# A minibinder for a cupin domain-containing protein

The target is a cupin domain-containing protein from the Terrabacteria group.

Target sequence: MFPVGNPNVAYEKYFTGRTFLAPLTSGQSMGVANVTFIDGAHTFWHIHHGTCQILVAESGSGYVQIWGQEPVELIPGVVFTVPEGVKHWHGAAPGKMMQHLSIMQSNSEVSTEWLEPVDAKFFESLRK

Starting binder: GDDDEDDSGFKTVTVKEFVDTLTDLLLKLKKKEVKGTKVVNLKFKPDTDPELPKDLYELFKRAYKQNGIKNFKMSLKGRKFRLEVKQ

The two are predicted to dock like this:
């Protein structure tokens, strides 16, 4: 099992709920991190410029959703690639915990554009 | 603070309150802002998803260890969680 890491203080203003972030690589062109989403925590809508984002579901239950599409469930073993430049969000399902790896390029041409929060009523509707 | 209002020495909390309490304490411990021994006695509300207390206990036990907190003891008995930590 991967490290849990530190409380995600640096990005908490772009997340709903509490998360932990464990960078697993440093100083390389590809970045790998383990992210732990607690009790329905999830990102705001966002876009990664200059890279895709590969999500590797490790534990628990969650979702990734591309803007304009239905959410895709993240359960252990699911690998989902968010294409470069595509608006999306991801995190734990309502009332659940979830961990996934995040794999992206890590260089000076990569940036993240943070957008609006996921609508709370819509998010709650995903509760099983 | 004087936040101990429970009926058995434990403060009854929601999952959110539990997570916030443990996370905020971890951050203070990392900053060396806690003096001496701190004891936290929390009781999950009865309507808490029965799987969550154990999952959260294991998560925070790992998180505390991995964040370099050396002198702590955590226990979970049913819905009653106890943490004792020394700096």
């Amino acid at each position: 099992m991967f490290p849990v890491g530190n409380p995600n203080v640096a990005y908490e203003k772009y997340f709903t709920g509490r998360t932990f972030l464990a960078p697993l690589t440093s100083g390389q062109s590809m970045g790998v991190a383990n992210v732990t989403f607690i009790d329905g925590a999830h990102t705001f809508w966002h876009i990664h410029h200059g890279t895709c984002q590969i999500l590797v579901a490790e534990s628990g239950s969650g979702y990734v959703q591309i803007w304009g599409q239905e959410p895709v469930e993240l359960i252990p073993g699911v690998v989902f690639t968010v294409p470069e430049g595509v608006k999306h969000w991801h995190g734990a399902a309502p009332g659940k915990m979830m961990q996934h790896l995040s794999i992206m390029q890590s260089n000076s041409e990569v940036s993240t554009e943070w957008l609006e929060p996921v609508d709370a009523k819509f998010f709650e509707s995903l509760r099983k | 603070g004087d936040d101990d209002e429970d009926d058995s020495g434990f403060k009854t909390v929601t999952v959110k309150e539990f997570v916030d309490t443990l996370t905020d304490l971890l951050l203070k411990l990392k900053k060396k802002e806690v003096k001496g021994t701190k004891v936290v006695n929390l009781k999950f509300k009865p309507d808490t998803d029965p799987e969550l207390p154990k999952d959260l206990y294991e998560l925070f036990k790992r998180a505390y260890k991995q964040n370099g907190i050396k002198n702590f003891k955590m226990s979970l008995k049913g819905r009653k969680f106890r943490l004792e930590v020394k700096q």

All structures and effects described here come from comparing computed models, not from measurements.

## The helices around target Met97

The first mutant is Asp24Met/Leu27Phe/Leu56Met/Gln66Lys. The expectation is that it binds far more weakly than its parent, the best design so far. In the parent, helix 1 pairs Asp24 with target Arg18 and rests Leu27 on target Pro7 and Val9. On helix 2, Leu56 touches target Met97, and Gln66 hydrogen-bonds to the backbone of target Val4. The mutant cannot be placed reliably, and no single swap can be blamed.

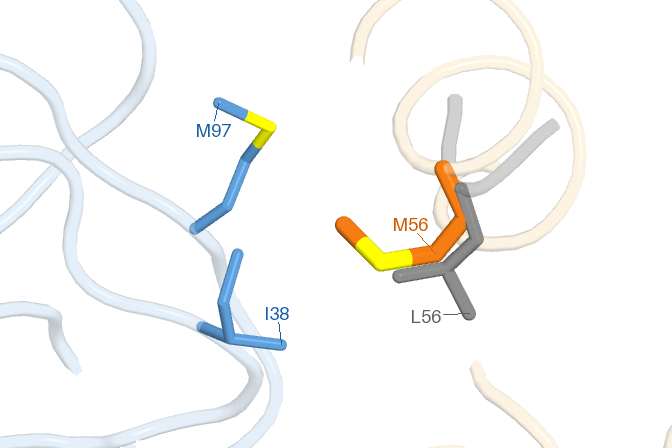
Leu56Met near target Ile38 and Met97, with the old side chain gray, the new one orange and target residues blue. Throughout, dashed lines are the polar contacts of just the one model drawn; only those that persist from model to model count as bonds in the text.

With Leu59Glu in place, the binder is predicted to bind far worse. Leu59, on helix 2, covers target Val4, Thr36, Ile38 and Met97. Glutamate keeps only Met97 and adds a hydrogen bond to target Gln99, while binder Phe60 picks up Ile38. That probably cannot repay the cost of putting a charge on a largely nonpolar patch.

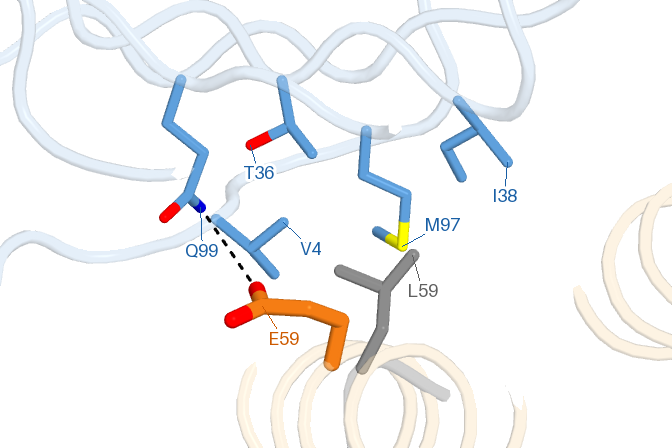
Leu59Glu with target Val4, Thr36, Ile38, Met97 and Gln99.

## Helix 1 and target Arg18

Predicted binding under Asp24Val/Lys30Arg is impaired. Valine cannot form Asp24's salt bridge and only grazes target Arg18. Arginine lies against target Asn6 without the hydrogen bond Lys30 made. Either loss could matter.

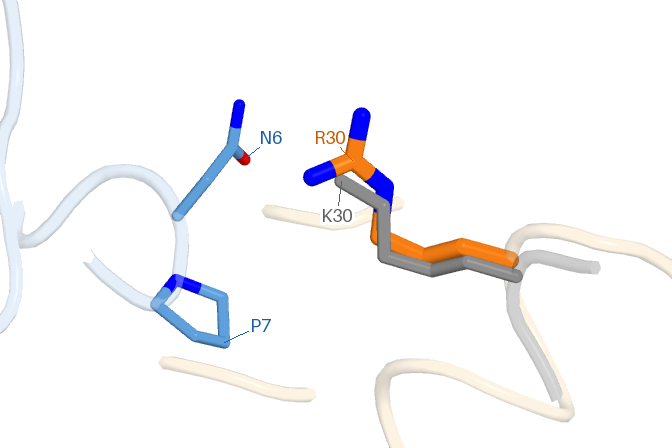
Lys30Arg beside target Asn6 and Pro7.

Val19Tyr is expected to weaken binding. Val19 sits against target Arg18 and Ile38. Tyrosine also reaches target Pro7 and Phe20 and hydrogen-bonds to the backbone of target Thr19. However, binder Thr23 and Asp24 lose Arg18, Leu27 loses Pro7, and binder Lys16 comes near the like-charged Arg18. The large ring seems to gain its contacts by unseating its neighbors.

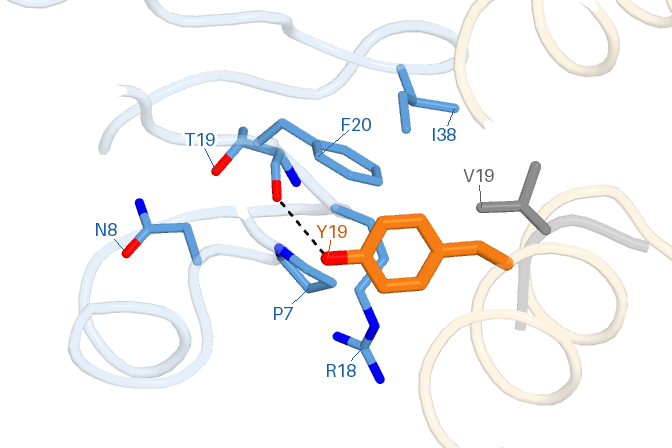
Val19Tyr among target Pro7, Asn8, Arg18, Thr19, Phe20 and Ile38.

## Helix 2 and target Phe20

With Phe60Thr, the binder is modelled to bind far worse, and no dependable pose emerges. Phe60, on helix 2, lies against target Phe20. A short, polar threonine probably cannot replace that ring's surface.

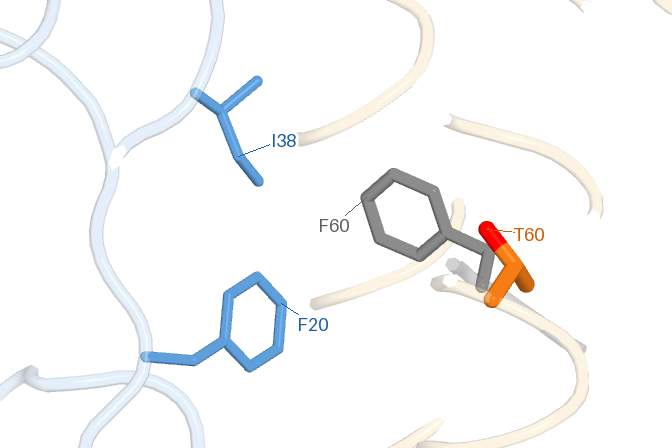
Phe60Thr near target Phe20 and Ile38.

Predicted binding under Gly1Asp/Phe60Tyr is improved, and this mutant becomes the parent. Tyrosine keeps the ring contact with target Phe20, while binder position 1, in a loop, makes no lasting contact in either form. The contacts do not explain the gain.

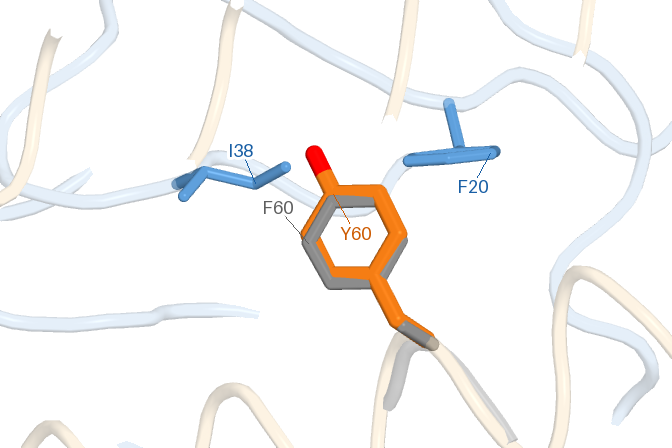
Phe60Tyr near target Phe20 and Ile38.

## Helix 1 and target Pro7

Leu27Ile is expected to strengthen binding, and it is carried forward. Both side chains touch target Pro7 and Val9. Isoleucine is similarly hydrophobic but branches nearer the backbone, so it may fit this loop more closely.

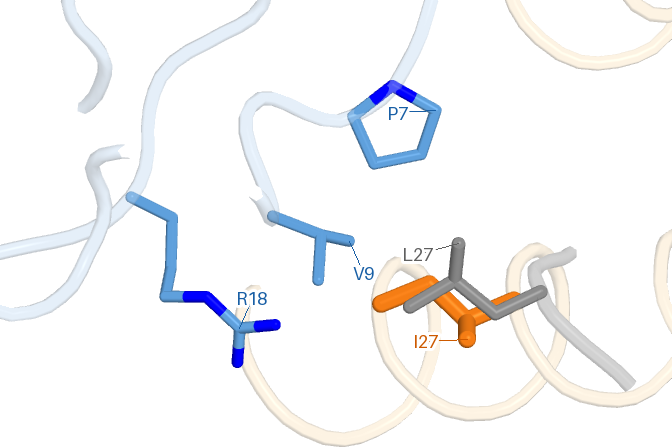
Leu27Ile with target Pro7, Val9 and Arg18.

Carrying Val19Leu/Leu26Ala, the binder is predicted to bind far worse, with no trustworthy pose. Leucine may crowd the place Val19 fills against target Arg18 and Ile38. Alanine removes most of the side chain that met target Pro7 and Phe20. The two effects cannot be separated.

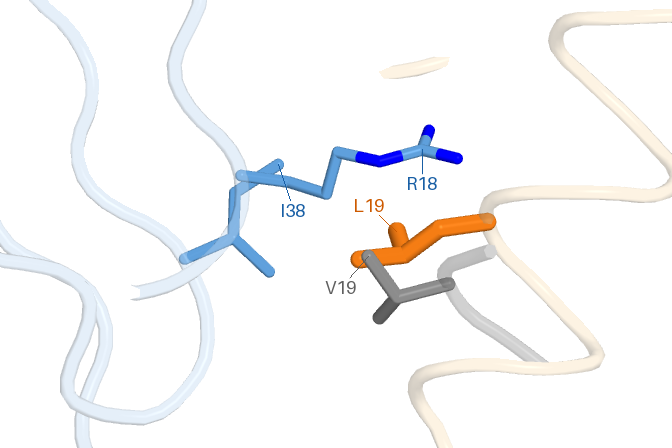
Val19Leu beside target Arg18 and Ile38.

## Around target Ile38 and Asp39

Modelled binding under Val15Ser/Phe18Ala/Asp55Glu/Leu59Phe is improved, and all four swaps enter the parent. On helix 1, Ser15 turns a simple contact with target Asp39 into a hydrogen bond, while position 18 has no steady partner before or after. On helix 2, Glu55 settles against target Met97, which aspartate only brushed. Phe59 keeps all of leucine's partners and adds target Phe20.

Elsewhere, binder Leu52 gains Asp39, while Arg62 and Gln66 lose some packing against the target's N-terminal loop. A larger hydrophobe on the nonpolar patch and a hydroxyl beside a carboxylate both make chemical sense, but the credit belongs to the set.

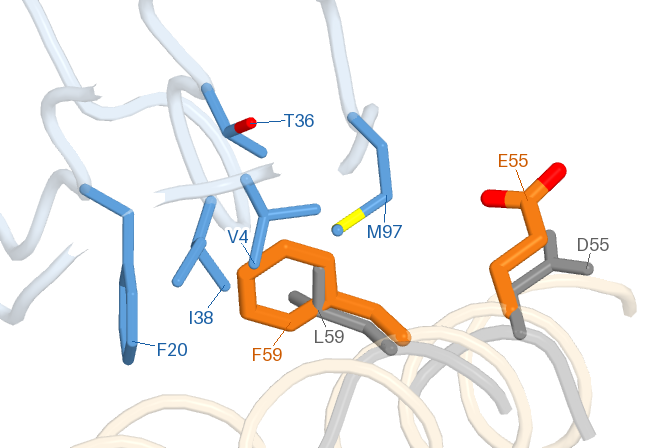
Leu59Phe and Asp55Glu with target Val4, Phe20, Thr36, Ile38 and Met97.

The prediction is that Asp49Asn/Ala63Leu weakens binding. Asp49, in a binder loop, forms a salt bridge with target Lys96, whereas asparagine hydrogen-bonds to the backbone of target Gly95. On helix 2, Leu63 keeps alanine's contact with target Phe20 and adds Val4. Binder Thr23 gains Phe20, but Leu26 loses it, and Glu55 and Leu56 leave target Met97. The lost charge, the added bulk or both may be responsible.

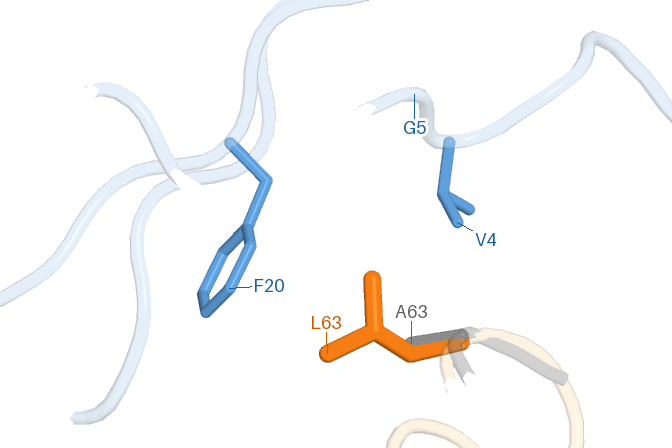
Ala63Leu with target Val4, Gly5 and Phe20.

With Val19Lys/Ala63Ser in place, the binder is expected to bind far worse. Lysine retains valine's partners and adds a salt bridge to target Asp39 and hydrogen bonds to the backbone of Ile38 and Asp39. Serine still touches target Phe20. These contacts look favorable and do not explain the drop, although partly burying a positive charge near target Arg18 could be costly.

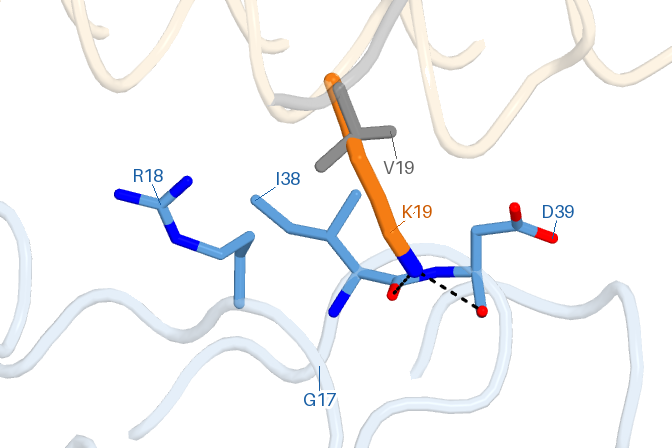
Val19Lys among target Gly17, Arg18, Ile38 and Asp39.

## The aromatic residues of helix 2

Predicted binding under Tyr57Phe is essentially preserved, and the parent stays. Neither ring holds a contact with the target, so removing the hydroxyl probably changes little at the interface.

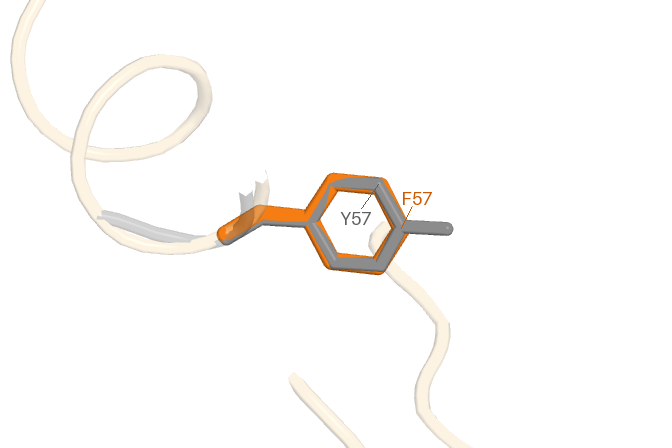
Tyr57Phe, with no target residue near enough to draw.

Tyr60Phe is expected to leave binding about unchanged, so Tyr60 remains. Both rings meet target Phe20. Together with the threonine mutant, this suggests that the ring matters and the hydroxyl is dispensable, at least in this parent. The earlier gain from Gly1Asp/Phe60Tyr remains unexplained.

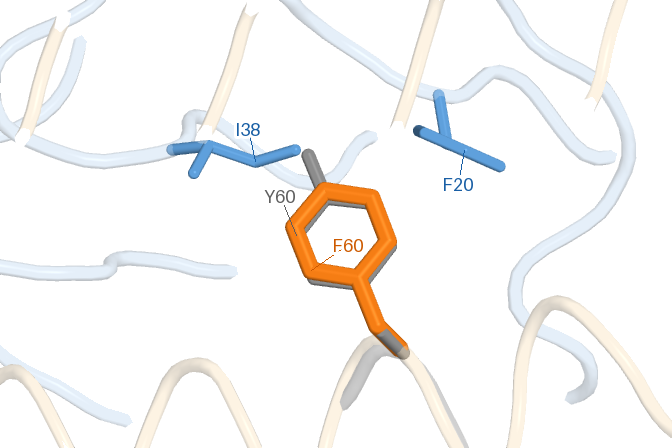
Tyr60Phe near target Phe20 and Ile38.

## The target's N-terminal loop

With Leu26Tyr, the binder is predicted to bind about as well as the parent, which is retained. Tyrosine keeps leucine's contacts with target Pro7 and Phe20, and both touches and hydrogen-bonds to target Asn6. Binder Arg62 regains target Val4, but Lys30 loses its own bond to Asn6, and Ile27 loses target Val9. The gains and losses appear to cancel.

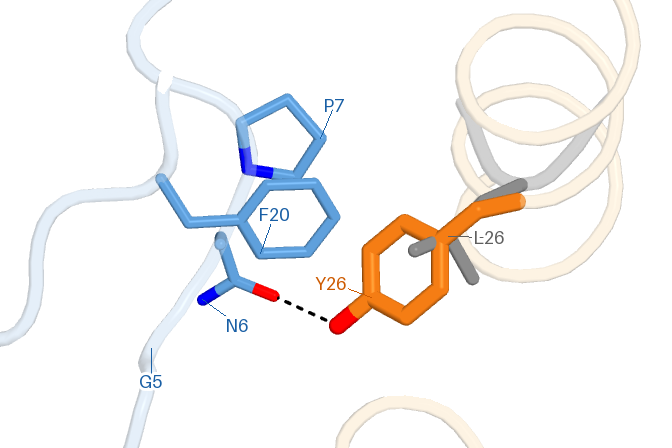
Leu26Tyr with target Gly5, Asn6, Pro7 and Phe20.

Computed binding under Ala63Ser is roughly preserved, and the swap is not kept. Serine, nearly as small as alanine, still meets target Phe20, and binder Arg62 again reaches target Val4. Since serine alone is tolerated in the same parent, Lys19 is the likely cause of the drop with Val19Lys/Ala63Ser.

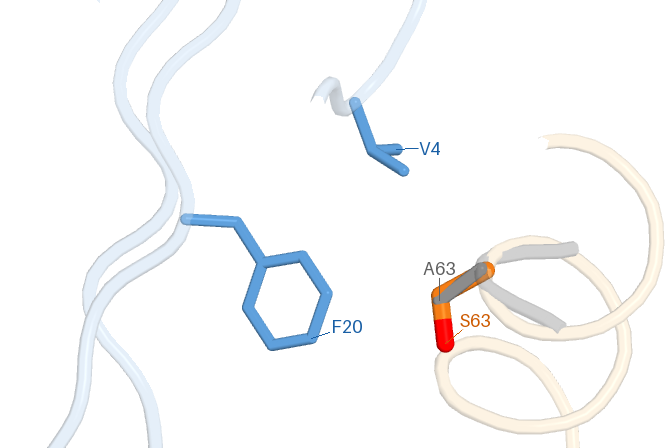
Ala63Ser beside target Val4 and Phe20.

Asp20Tyr/Ala63Asp/Gln66Ile/Asn67Glu is expected to weaken binding greatly, and it yields no reliable pose. Tyrosine cannot keep binder Asp20's salt bridge to target Arg18, and Asp63 would put a charge beside target Phe20. The swaps at 66 and 67 remove the side-chain amides of residues that hydrogen-bond to the backbone of target Val4 and Gly5. Any of these could contribute.

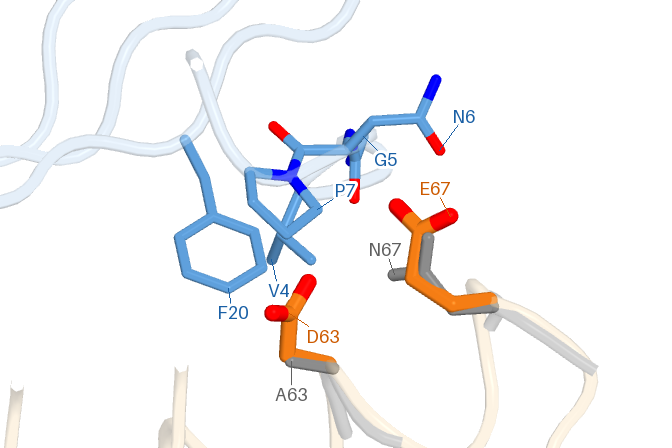
Asn67Glu and Ala63Asp laid onto the parent's pose, with target Val4, Gly5, Asn6, Pro7 and Phe20.

## The complete interface

The best design overall carries Gly1Asp/Val15Ser/Phe18Ala/Leu27Ile/Asp55Glu/Leu59Phe/Phe60Tyr. Its interface is modelled with confidence, and it is predicted to bind far better than the starting design.

Final binder: DDDDEDDSGFKTVTSKEAVDTLTDLLIKLKKKEVKGTKVVNLKFKPDTDPELPKELYEFYKRAYKQNGIKNFKMSLKGRKFRLEVKQ

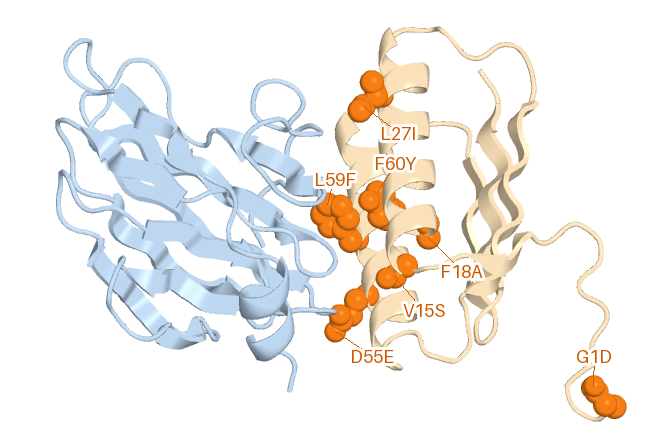
The final complex, with the target pale blue, the binder pale orange and the side chains that differ from the start as orange spheres.

The predictions favor a hydrophobic center over target Val4, Phe20, Thr36, Ile38 and Met97. This calls for a large nonpolar side chain at binder position 59 and an aromatic ring at 60, with Leu52 and Leu56 covering Met97. Position 63 accepts a small alanine or serine. On helix 1, the models favor compact valine at 19, leucine or tyrosine at 26, and isoleucine at 27 against target Pro7 and Val9.

Around this center, the favored design matches the target's polar groups, though these pairings were changed only alongside other swaps. Binder Asp20 and Asp24 face target Arg18, Asp49 faces Lys96, and Ser15 meets Asp39. Binder Lys30, Arg62, Gln66 and Asn67 hydrogen-bond to the target's N-terminal loop, the last three through its backbone.

The predictions argue against a negative charge at binder position 59, a small polar residue at 60, and bulky or positive side chains at 19. A new hydrogen bond or salt bridge offers little if it comes at the expense of the hydrophobic center or displaces neighboring contacts.